# Mutating a minibinder against a Nitrospiraceae DUF2493 protein

The target was a DUF2493 domain-containing protein from a Nitrospiraceae bacterium, and the starting design was a 74-residue minibinder.

Target sequence: MMWYLVSGSRDFPDESLVRETIRRVVQSTDTLLHGGARGVDTWCAEEAKQCGATVLHRPARWETYGRSAGMQRNTDMLKEVVEQADPYHVFLFWDGQSRGTAHMLLMVRKRKLPHTLILPE

Starting design: DDEDEEEESEESEEAYELQDKITDILIKAVSRIYKAYKKLKRSGNEDRIRKLQAVLIEQFDAFIEALAGELPDD

Backbone model:
Amino acid sequence: MMWYLVSGSRDFPDESLVRETIRRVVQSTDTLLHGGARGVDTWCAEEAKQCGATVLHRPARWETYGRSAGMQRNTDMLKEVVEQADPYHVFLFWDGQSRGTAHMLLMVRKRKLPHTLILPE
Amino acid sequence: DDEDEEEESEESEEAYELQDKITDILIKAVSRIYKAYKKLKRSGNEDRIRKLQAVLIEQFDAFIEALAGELPDD
């Protein structure tokens, strides 16, 4: 029983890589946590649902926090998985440009959390 | 809701600004590294590619660790 936190670039270019990665690791007893963005988040959520896993959606509060809403949501999700899951893993699908995934990468590295960084070729 | 936001917002605003600047530095540096790496791969020199790839990976990891260390503590 594993929790997966996924974060990725909205315009990540390789949809099949994302879907294959998730399909390979997610089992029906697992939970996948995502922010609901288009692209990676949506692809991961769809694959986890097809595996029968529990999918949790944590949208950013853009109206309240504006520009910082993504960072706040990312911080909250990371805190949630660290506090509530045993075990867990963070998947980062980053195009090298998106700010949200870069921020998550920095946080997981600072806290030395279990993660996999995936870049497009 | 407003009261909680106002008090935490001042400390959080400074922390978010720092995180935002650090994130921007990372993105700009990575963009330059990736551009250089892709150009090198197109050249086709396998020995140079392997040597530079090892250096770039090591520098990339060290750079990310340094930037992550500058993030504000919780």
């Amino acid at each position: 029983m594993m929790w997966y936190l996924v974060s990725g670039s909205r315009d990540f270019p390789d949809e099949s890589l994302v879907r294959e990665t998730i399909r390979r690791v997610v089992q029906s007893t697992d939970t996948l946590l995502h922010g609901g963005a288009r692209g990676v988040d949506t692809w991961c959520a769809e694959e986890a649902k097809q595996c029968g896993a529990t999918v949790l959606h944590r949208p950013a509060r853009w109206e309240t926090y504006g520009r910082s809403a993504g960072m706040q949501r990312n911080t909250d999700m990371l805190k949630e998985v660290v506090e509530q899951a045993d075990p867990y893993h963070v998947f980062l699908f980053w195009d090298g440009q998106s700010r949200g995934t870069a921020h998550m990468l920095l946080m997981v590295r600072k806290r030395k959390l279990p993660h996999t960084l995936i870049l497009p070729e | 809701d407003d009261e909680d936001e106002e008090e935490e917002s001042e400390e959080s605003e400074e922390a978010y600004e720092l995180q935002d600047k650090i994130t921007d530095i990372l993105i700009k540096a990575v963009s330059r590294i990736y551009k250089a790496y892709k150009k090198l791969k197109r050249s086709g020199n396998e020995d140079r590619i392997r040597k530079l790839q090892a250096v770039l990976i090591e520098q990339f990891d060290a750079f990310i660790e340094a930037l992550a260390g500058e993030l504000p503590d919780d």

All structures and effects on binding here were computational calls from a model of the interface, not measurements.

The binder laid two helices against the target. On helix 1, Tyr16 and Gln19 met target Met71, Asp20 and Asp24 formed salt bridges with target Arg99, and Ile22, Leu26, Ile27 and Val30 covered a patch including target Trp94, Ala102 and Leu106. On helix 2, Asp61 and Glu65 paired with target Arg109, while Ile64 and Ala68 rested against it. In the tail, binder Leu71 and Asp73 held target Lys110.

Each round mutated the best design so far, called the parent.

## Round 1: Asp20Gly and Leu26Phe

Per the model, binding after Asp20Gly and Leu26Phe fell far below the parent's. The variant could not be placed reliably. Glycine removed the carboxylate that had paired with target Arg99 and tends to loosen helices, while phenylalanine may have crowded target Trp94 and Leu106. Either could have been responsible, and both were dropped.

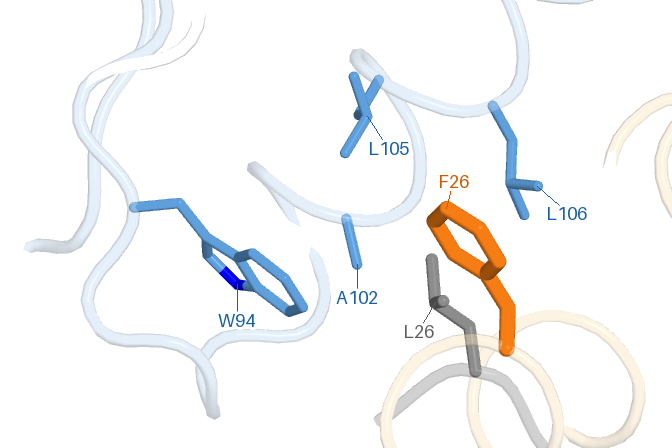
Binder Leu26Phe near target Trp94, Ala102, Leu105 and Leu106, with the old side chain gray, the new one orange and target residues blue. The close-ups each come from a single predicted structure, whose polar contacts are dashed; the description keeps to bonds found in a majority of the models.

## Round 2: Glu6Leu and Lys41Arg

The Glu6Leu and Lys41Arg variant was predicted to bind no differently. Neither original helix 1 residue had held the target steadily, nor did Leu6. Arg41 gained a salt bridge and a backbone hydrogen bond with target Glu121, but such links at a chain end may be too exposed to add much. The parent stayed.

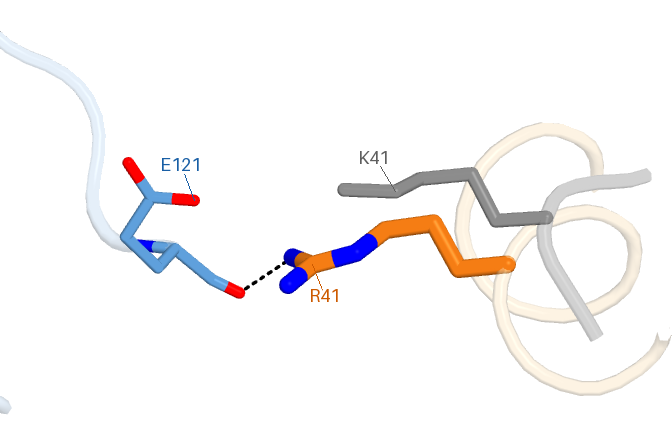
Binder Lys41Arg with target Glu121.

## Round 3: Glu3Ala and Glu11Pro

Glu3Ala and Glu11Pro left the modelled binder about as sticky as before. Both positions lay early in helix 1, without lasting target contact before or after. Proline usually disrupts a helix, but was apparently tolerated this far from the main contacts. Neither was kept.

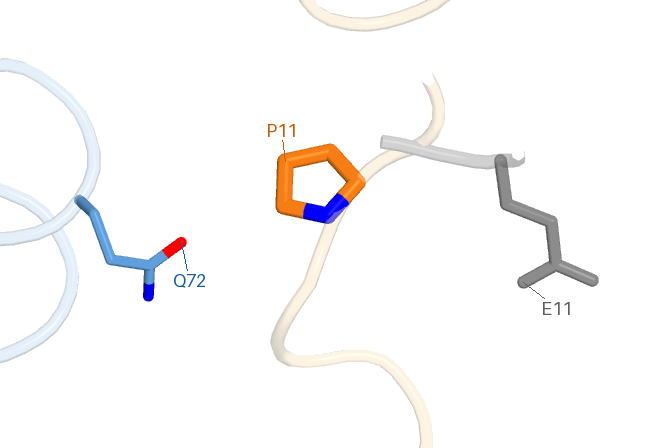
Binder Glu11Pro and target Gln72, with the old binder laid onto the new pose.

## Round 4: Tyr16Phe and Asp20Asn

With Tyr16Phe and Asp20Asn, computed binding moved neither up nor down. Phe16 kept tyrosine's contacts with target Ser68 and Met71 and added Arg67. Asn20 left target Met71 and traded the Arg99 salt bridge for hydrogen bonding. Elsewhere, binder Glu17 paired with target Arg67, and binder Thr23 lost target Ala102. The hydroxyl and the charge thus seemed dispensable in this combination. The parent was retained.

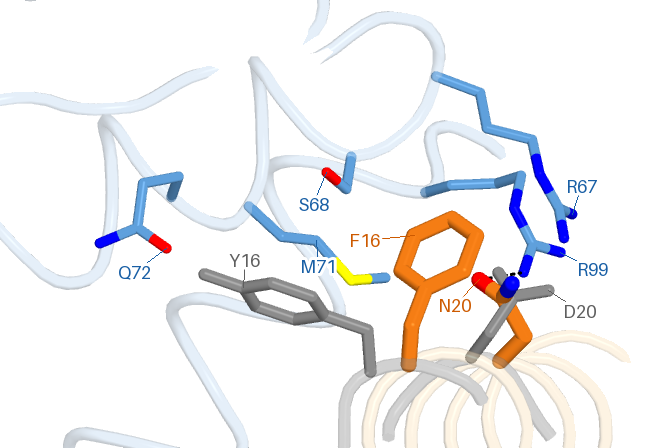
Binder Tyr16Phe and Asp20Asn among target Arg67, Ser68, Met71, Gln72 and Arg99.

## Round 5: Glu65Phe and Pro72Val

For Glu65Phe with Pro72Val, the interface was predicted to bind far worse, and no dependable arrangement emerged. Phenylalanine could not replace Glu65's salt bridge to target Arg109. Pro72 had only grazed target Lys110, though its rigidity may have shaped the tail. Both mutations were discarded.

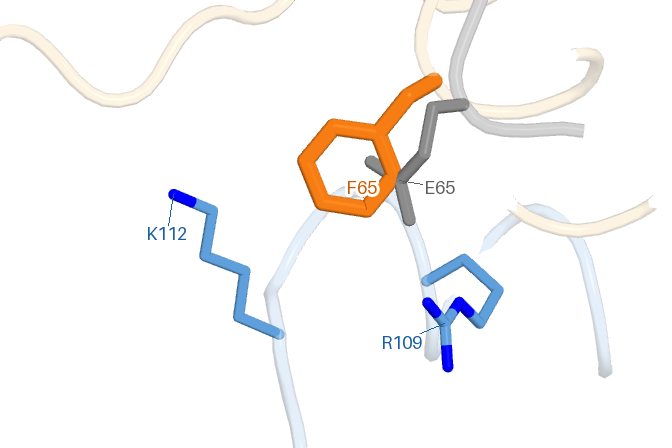
Binder Glu65Phe beside target Arg109 and Lys112.

## Round 6: Tyr34Leu and Asp61His

Tyr34Leu and Asp61His made the binder no more or less sticky in the model. Leu34, on helix 1, brushed target Asp95 and Gly96, where tyrosine had made no steady contact. His61 replaced the salt bridge to target Arg109 with a hydrogen bond, suggesting that position 61 did not require an acid. Neither was carried forward.

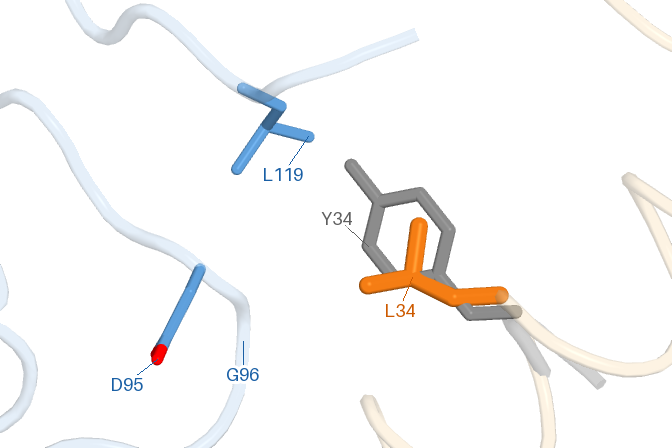
Binder Tyr34Leu near target Asp95, Gly96 and Leu119.

## Round 7: Thr23Leu and Ile27Glu

Predicted binding went down after Thr23Leu and Ile27Glu. Leu23 kept target Ala102 and exchanged Arg99 for Met71 and His103. Glu27 stayed against target Gln97 and formed a salt bridge with Arg99, but gave up isoleucine's nonpolar contact with Arg99 and Ala102. Binder Leu26 picked up target Ala102. Another acid near that arginine may have been a poor trade for hydrophobic cover, though Leu23 could also have been at fault. The parent stood.

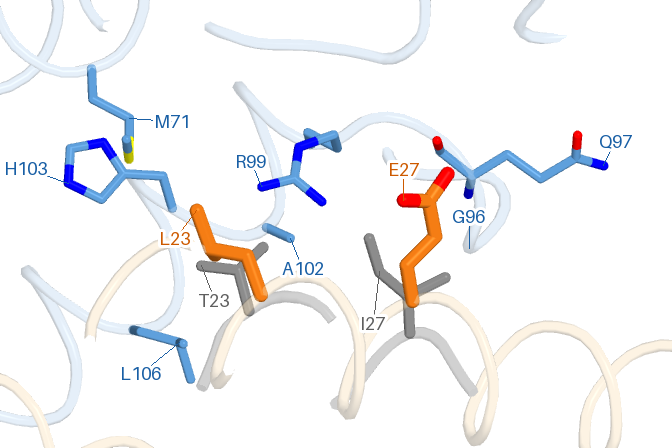
Binder Thr23Leu and Ile27Glu with target Met71, Gly96, Gln97, Arg99, Ala102, His103 and Leu106.

## Round 8: Tyr16Trp, Gln19His, Tyr34His and Ala68Met

The variant carrying Tyr16Trp, Gln19His, Tyr34His and Ala68Met was expected to bind worse. Its position on the target was uncertain. Trp16 added bulk by target Ser68 and Met71, and His19 replaced the amide that had hydrogen-bonded to target His103. Met68 may have overfilled alanine's place against target Leu106, Arg109 and Lys110. No single cause could be identified, and none was kept.

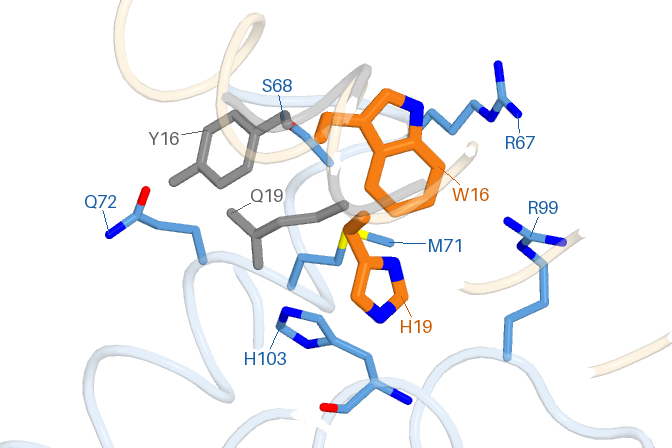
Binder Tyr16Trp and Gln19His, laid onto the earlier design's pose, with target Arg67, Ser68, Met71, Gln72, Arg99 and His103.

## Round 9: Asp24Glu, Leu26Ile, Val30Ile and Asp61Ser

Asp24Glu, Leu26Ile, Val30Ile and Asp61Ser rendered the modelled binder far less sticky, with no trustworthy placement. The isoleucines reshaped side chains that had met target Trp94, Glu24 lengthened a partner of target Arg99, and Ser61 removed an acid from target Arg109. Even conservative swaps may have spoiled a close fit when combined. All were dropped.

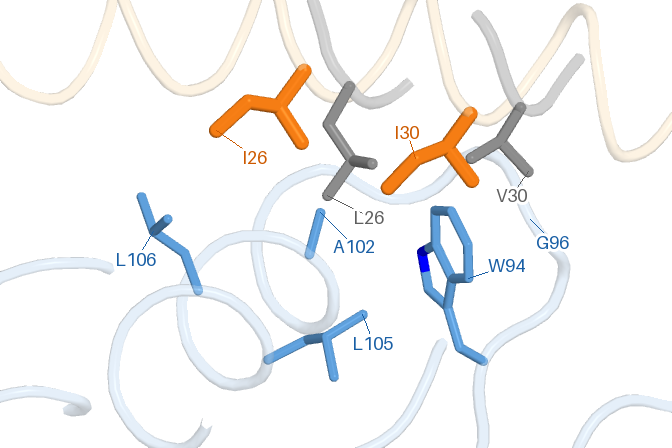
Binder Leu26Ile and Val30Ile by target Trp94, Gly96, Ala102, Leu105 and Leu106.

## Round 10: Gln19Lys, Leu26Ala, Leu67Phe and Asp74Lys

Computed binding dropped steeply after Gln19Lys, Leu26Ala, Leu67Phe and Asp74Lys. The model found no convincing complex. Ala26 probably left a gap over target Trp94 and Leu106, and Lys19 put a positive charge by target His103. Both new lysines may have been unwelcome on this basic face, while Phe67 enlarged a helix 2 residue that had only skimmed target Leu106. The parent remained.

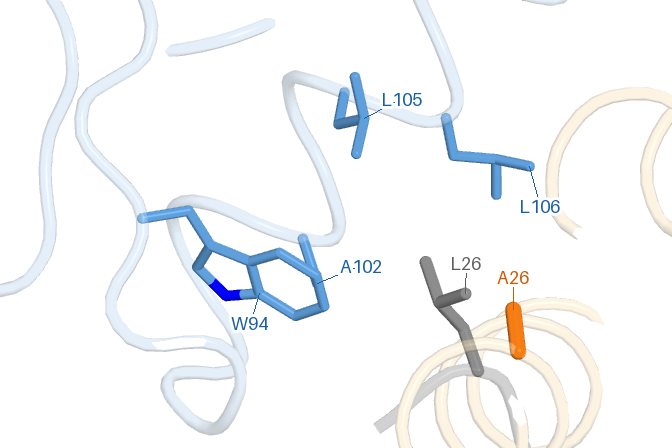
Binder Leu26Ala with target Trp94, Ala102, Leu105 and Leu106.

## Round 11: Leu67Phe and Leu71Lys

With Leu67Phe and Leu71Lys, the interface was predicted to bind far worse and could not be modelled with confidence. Binder Leu71 had nestled against target Leu106, Met107 and Lys110. Lysine would bring charge to that largely greasy spot, beside another lysine, although Phe67 may have contributed too. Both were rejected.

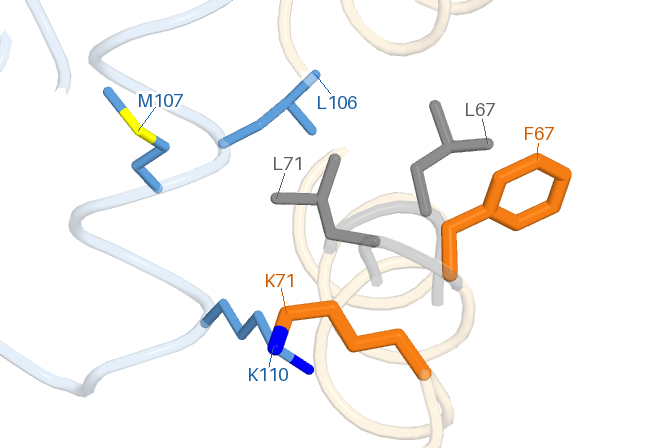
Binder Leu71Lys and Leu67Phe, laid onto the earlier design's pose, with target Leu106, Met107 and Lys110.

## Round 12: Tyr16Thr and Leu71Asp

Tyr16Thr and Leu71Asp made the binder far less sticky by prediction. Again its placement was unresolved. Threonine removed the ring lying on target Ser68 and Met71. Aspartate might have complemented target Lys110, but offered no nonpolar cover for Leu106 and Met107. Hydrophobic contact was probably lost at both sites, and the parent stayed.

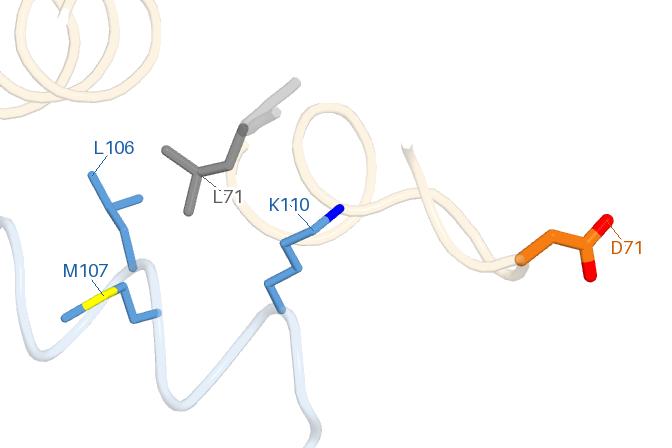
Binder Leu71Asp, laid onto the earlier design's pose, with target Leu106, Met107 and Lys110.

## Round 13: Asp1Ser and Asp74Met

Per the model, binding moved upward after Asp1Ser and Asp74Met. These were the binder's terminal residues, and neither engaged the target steadily before or after, so the contacts did not explain the gain. The variant became the parent.

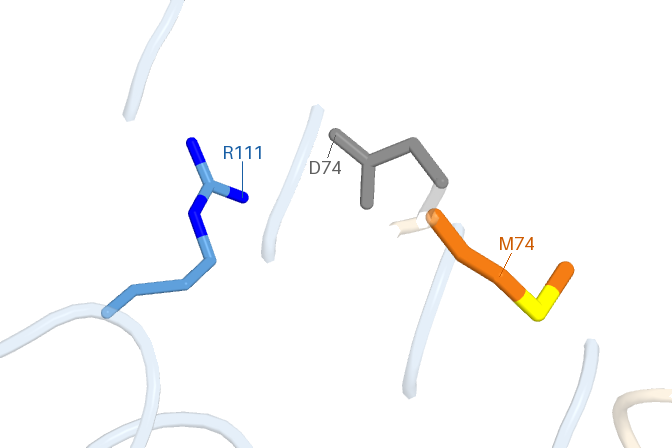
Binder Asp74Met near target Arg111.

## Round 14: Asp2Arg, Glu8Leu, Glu65Asp and Leu71Met

The Asp2Arg, Glu8Leu, Glu65Asp and Leu71Met variant was predicted to bind better. Positions 2 and 8 stayed clear of the interface, and Asp65 preserved the salt bridge to target Arg109. Binder Met71 lost target Met107 but kept Leu106 and Lys110, including the backbone hydrogen bond to the latter. The chemistry at both contact positions was conserved, which may explain tolerance but not improvement. All four passed into the new parent.

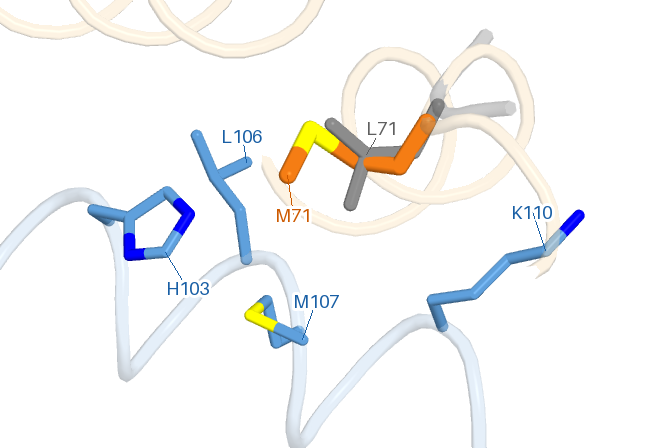
Binder Leu71Met with target His103, Leu106, Met107 and Lys110.

## Round 15: Asp20Thr and Phe60Asp

Asp20Thr and Phe60Asp left the modelled binder less sticky. Thr20 lost hold of target Arg99 and only brushed Met71. Asp60, on helix 2, gave up phenylalanine's light touch on target Trp94. Binder Glu13 and Tyr16 gained target Arg67, while Tyr16 lost target Gln72 and binder Val30 lost target Gly96. Unlike the earlier asparagine, threonine kept no hydrogen bond to Arg99, which may have mattered, as may the charge at 60. Neither was adopted.

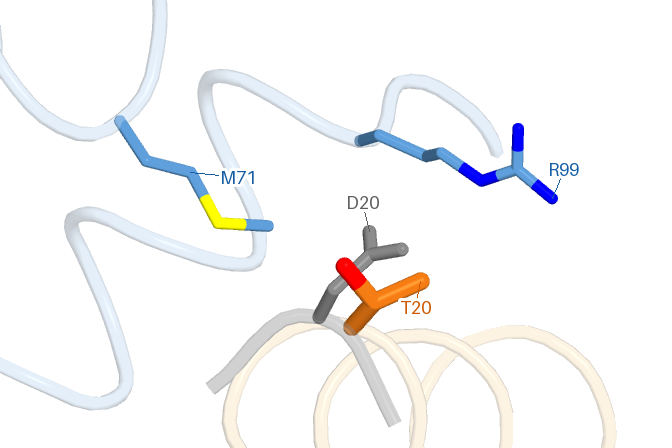
Binder Asp20Thr beside target Met71 and Arg99.

## Round 16: Ile64Val and Leu67His

Computed binding declined with Ile64Val and Leu67His. The binder shifted: Val64 met target Lys110 instead of Leu105 and Arg109, and His67 lost the slight contact with target Leu106. Binder Tyr34 gained target Asp95, but binder Ile22, Leu26 and Ile27 came away from target Leu106, Trp94 and Gln97, respectively. Less hydrophobic bulk on helix 2 may have unseated helix 1 too. The parent was unchanged.

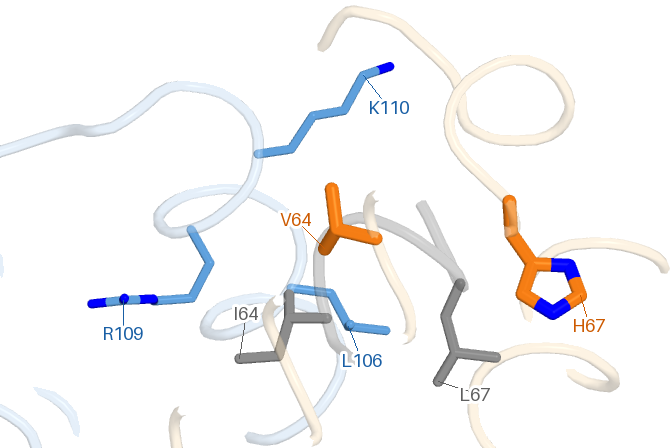
Binder Ile64Val and Leu67His with target Leu106, Arg109 and Lys110, the old binder laid onto the new pose.

## Round 17: Glu6Leu and Asp61Trp

For Glu6Leu with Asp61Trp, the interface was predicted to bind better. Leu6 again made no steady contact. Trp61 gave up the salt bridge and lay against target Leu105, Arg109 and Leu117, where a broad ring could cover the leucines and the flank of the arginine. Binder Phe60 also reached target Leu117, Tyr16 hydrogen-bonded to target Gln72, and Val30 lost target Gly96. Tryptophan was the likelier cause, though it was never tested alone. Both mutations entered the parent.

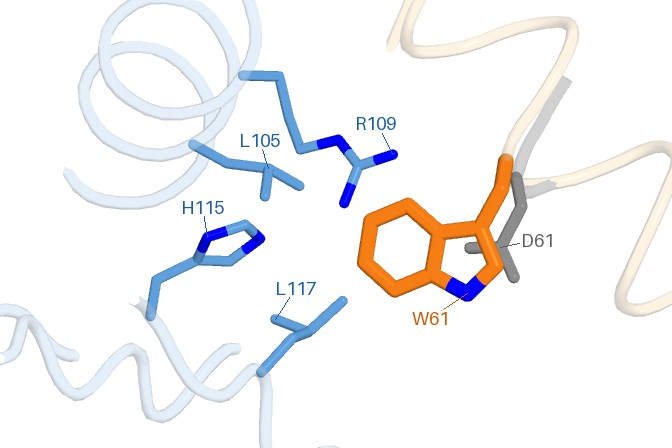
Binder Asp61Trp with target Leu105, Arg109, His115 and Leu117.

## Round 18: Leu67Tyr and Pro72Glu

Leu67Tyr and Pro72Glu rendered the binder less sticky in the model. Tyr67 still only skimmed target Leu106, and Glu72 lost proline's faint contact with target Lys110. Binder Ile27 gained target Trp94 and binder Tyr34 gained target Leu119, but Gln19 lost target His103 and Tyr16 lost its packing against target Gln72. These distant changes suggested an indirect disturbance of helix 1. Both mutations were dropped.

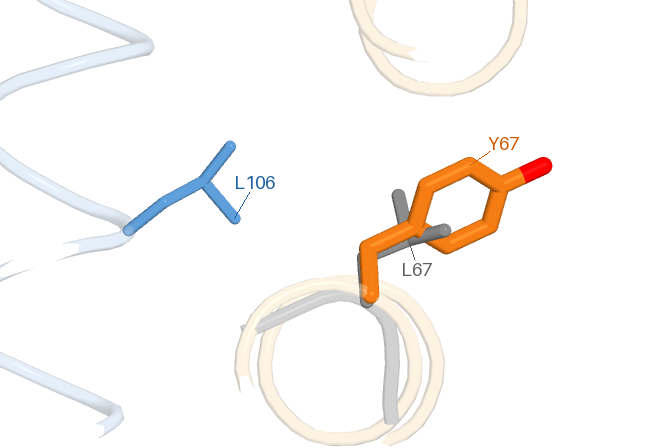
Binder Leu67Tyr beside target Leu106.

## The final design

The best design overall came from round 17 and carried Asp1Ser, Asp2Arg, Glu6Leu, Glu8Leu, Asp61Trp, Glu65Asp, Leu71Met and Asp74Met. It was predicted to bind far better than the start, with a confidently modelled interface. In that model, binder Glu17 also paired with target Arg67, and binder Met74 made a backbone hydrogen bond to target Arg111.

Final design: SREDELELSEESEEAYELQDKITDILIKAVSRIYKAYKKLKRSGNEDRIRKLQAVLIEQFWAFIDALAGEMPDM

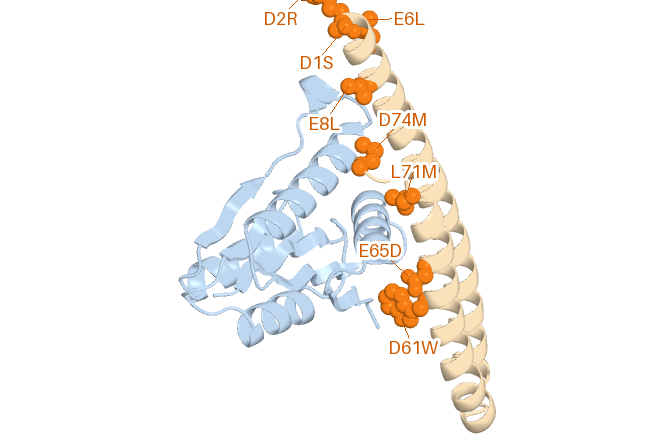
The final complex, with the target pale blue, the binder pale orange and side chains that differ from the start as orange spheres.

## What this target wants from a binder

The predictions favored a hydrophobic center with acids at its edges, though mutations always came in groups, so each preference was an inference. Binder Ile22, Leu26, Ile27, Val30, Ile64 and a small Ala68 supplied aliphatic cover around target Trp94, Ala102, Leu105 and Leu106. Phe60 and Trp61 extended it to target Leu117. Position 71 suited leucine or methionine, and position 16 suited tyrosine or phenylalanine.

Among polar contacts, the models favored Gln19 for target His103, aspartate or asparagine at 20 and Asp24 for target Arg99, either acid at 65 for target Arg109, and Asp73 for target Lys110. Additional salt bridges did not by themselves signal better predicted binding.

The predictions argued against charge at binder positions 27, 60 and 71, and against removing the acid at 65. Every variant that replaced Leu26, Leu67 or Pro72 also fared worse in the model, even though the latter two made only slight contact with the target.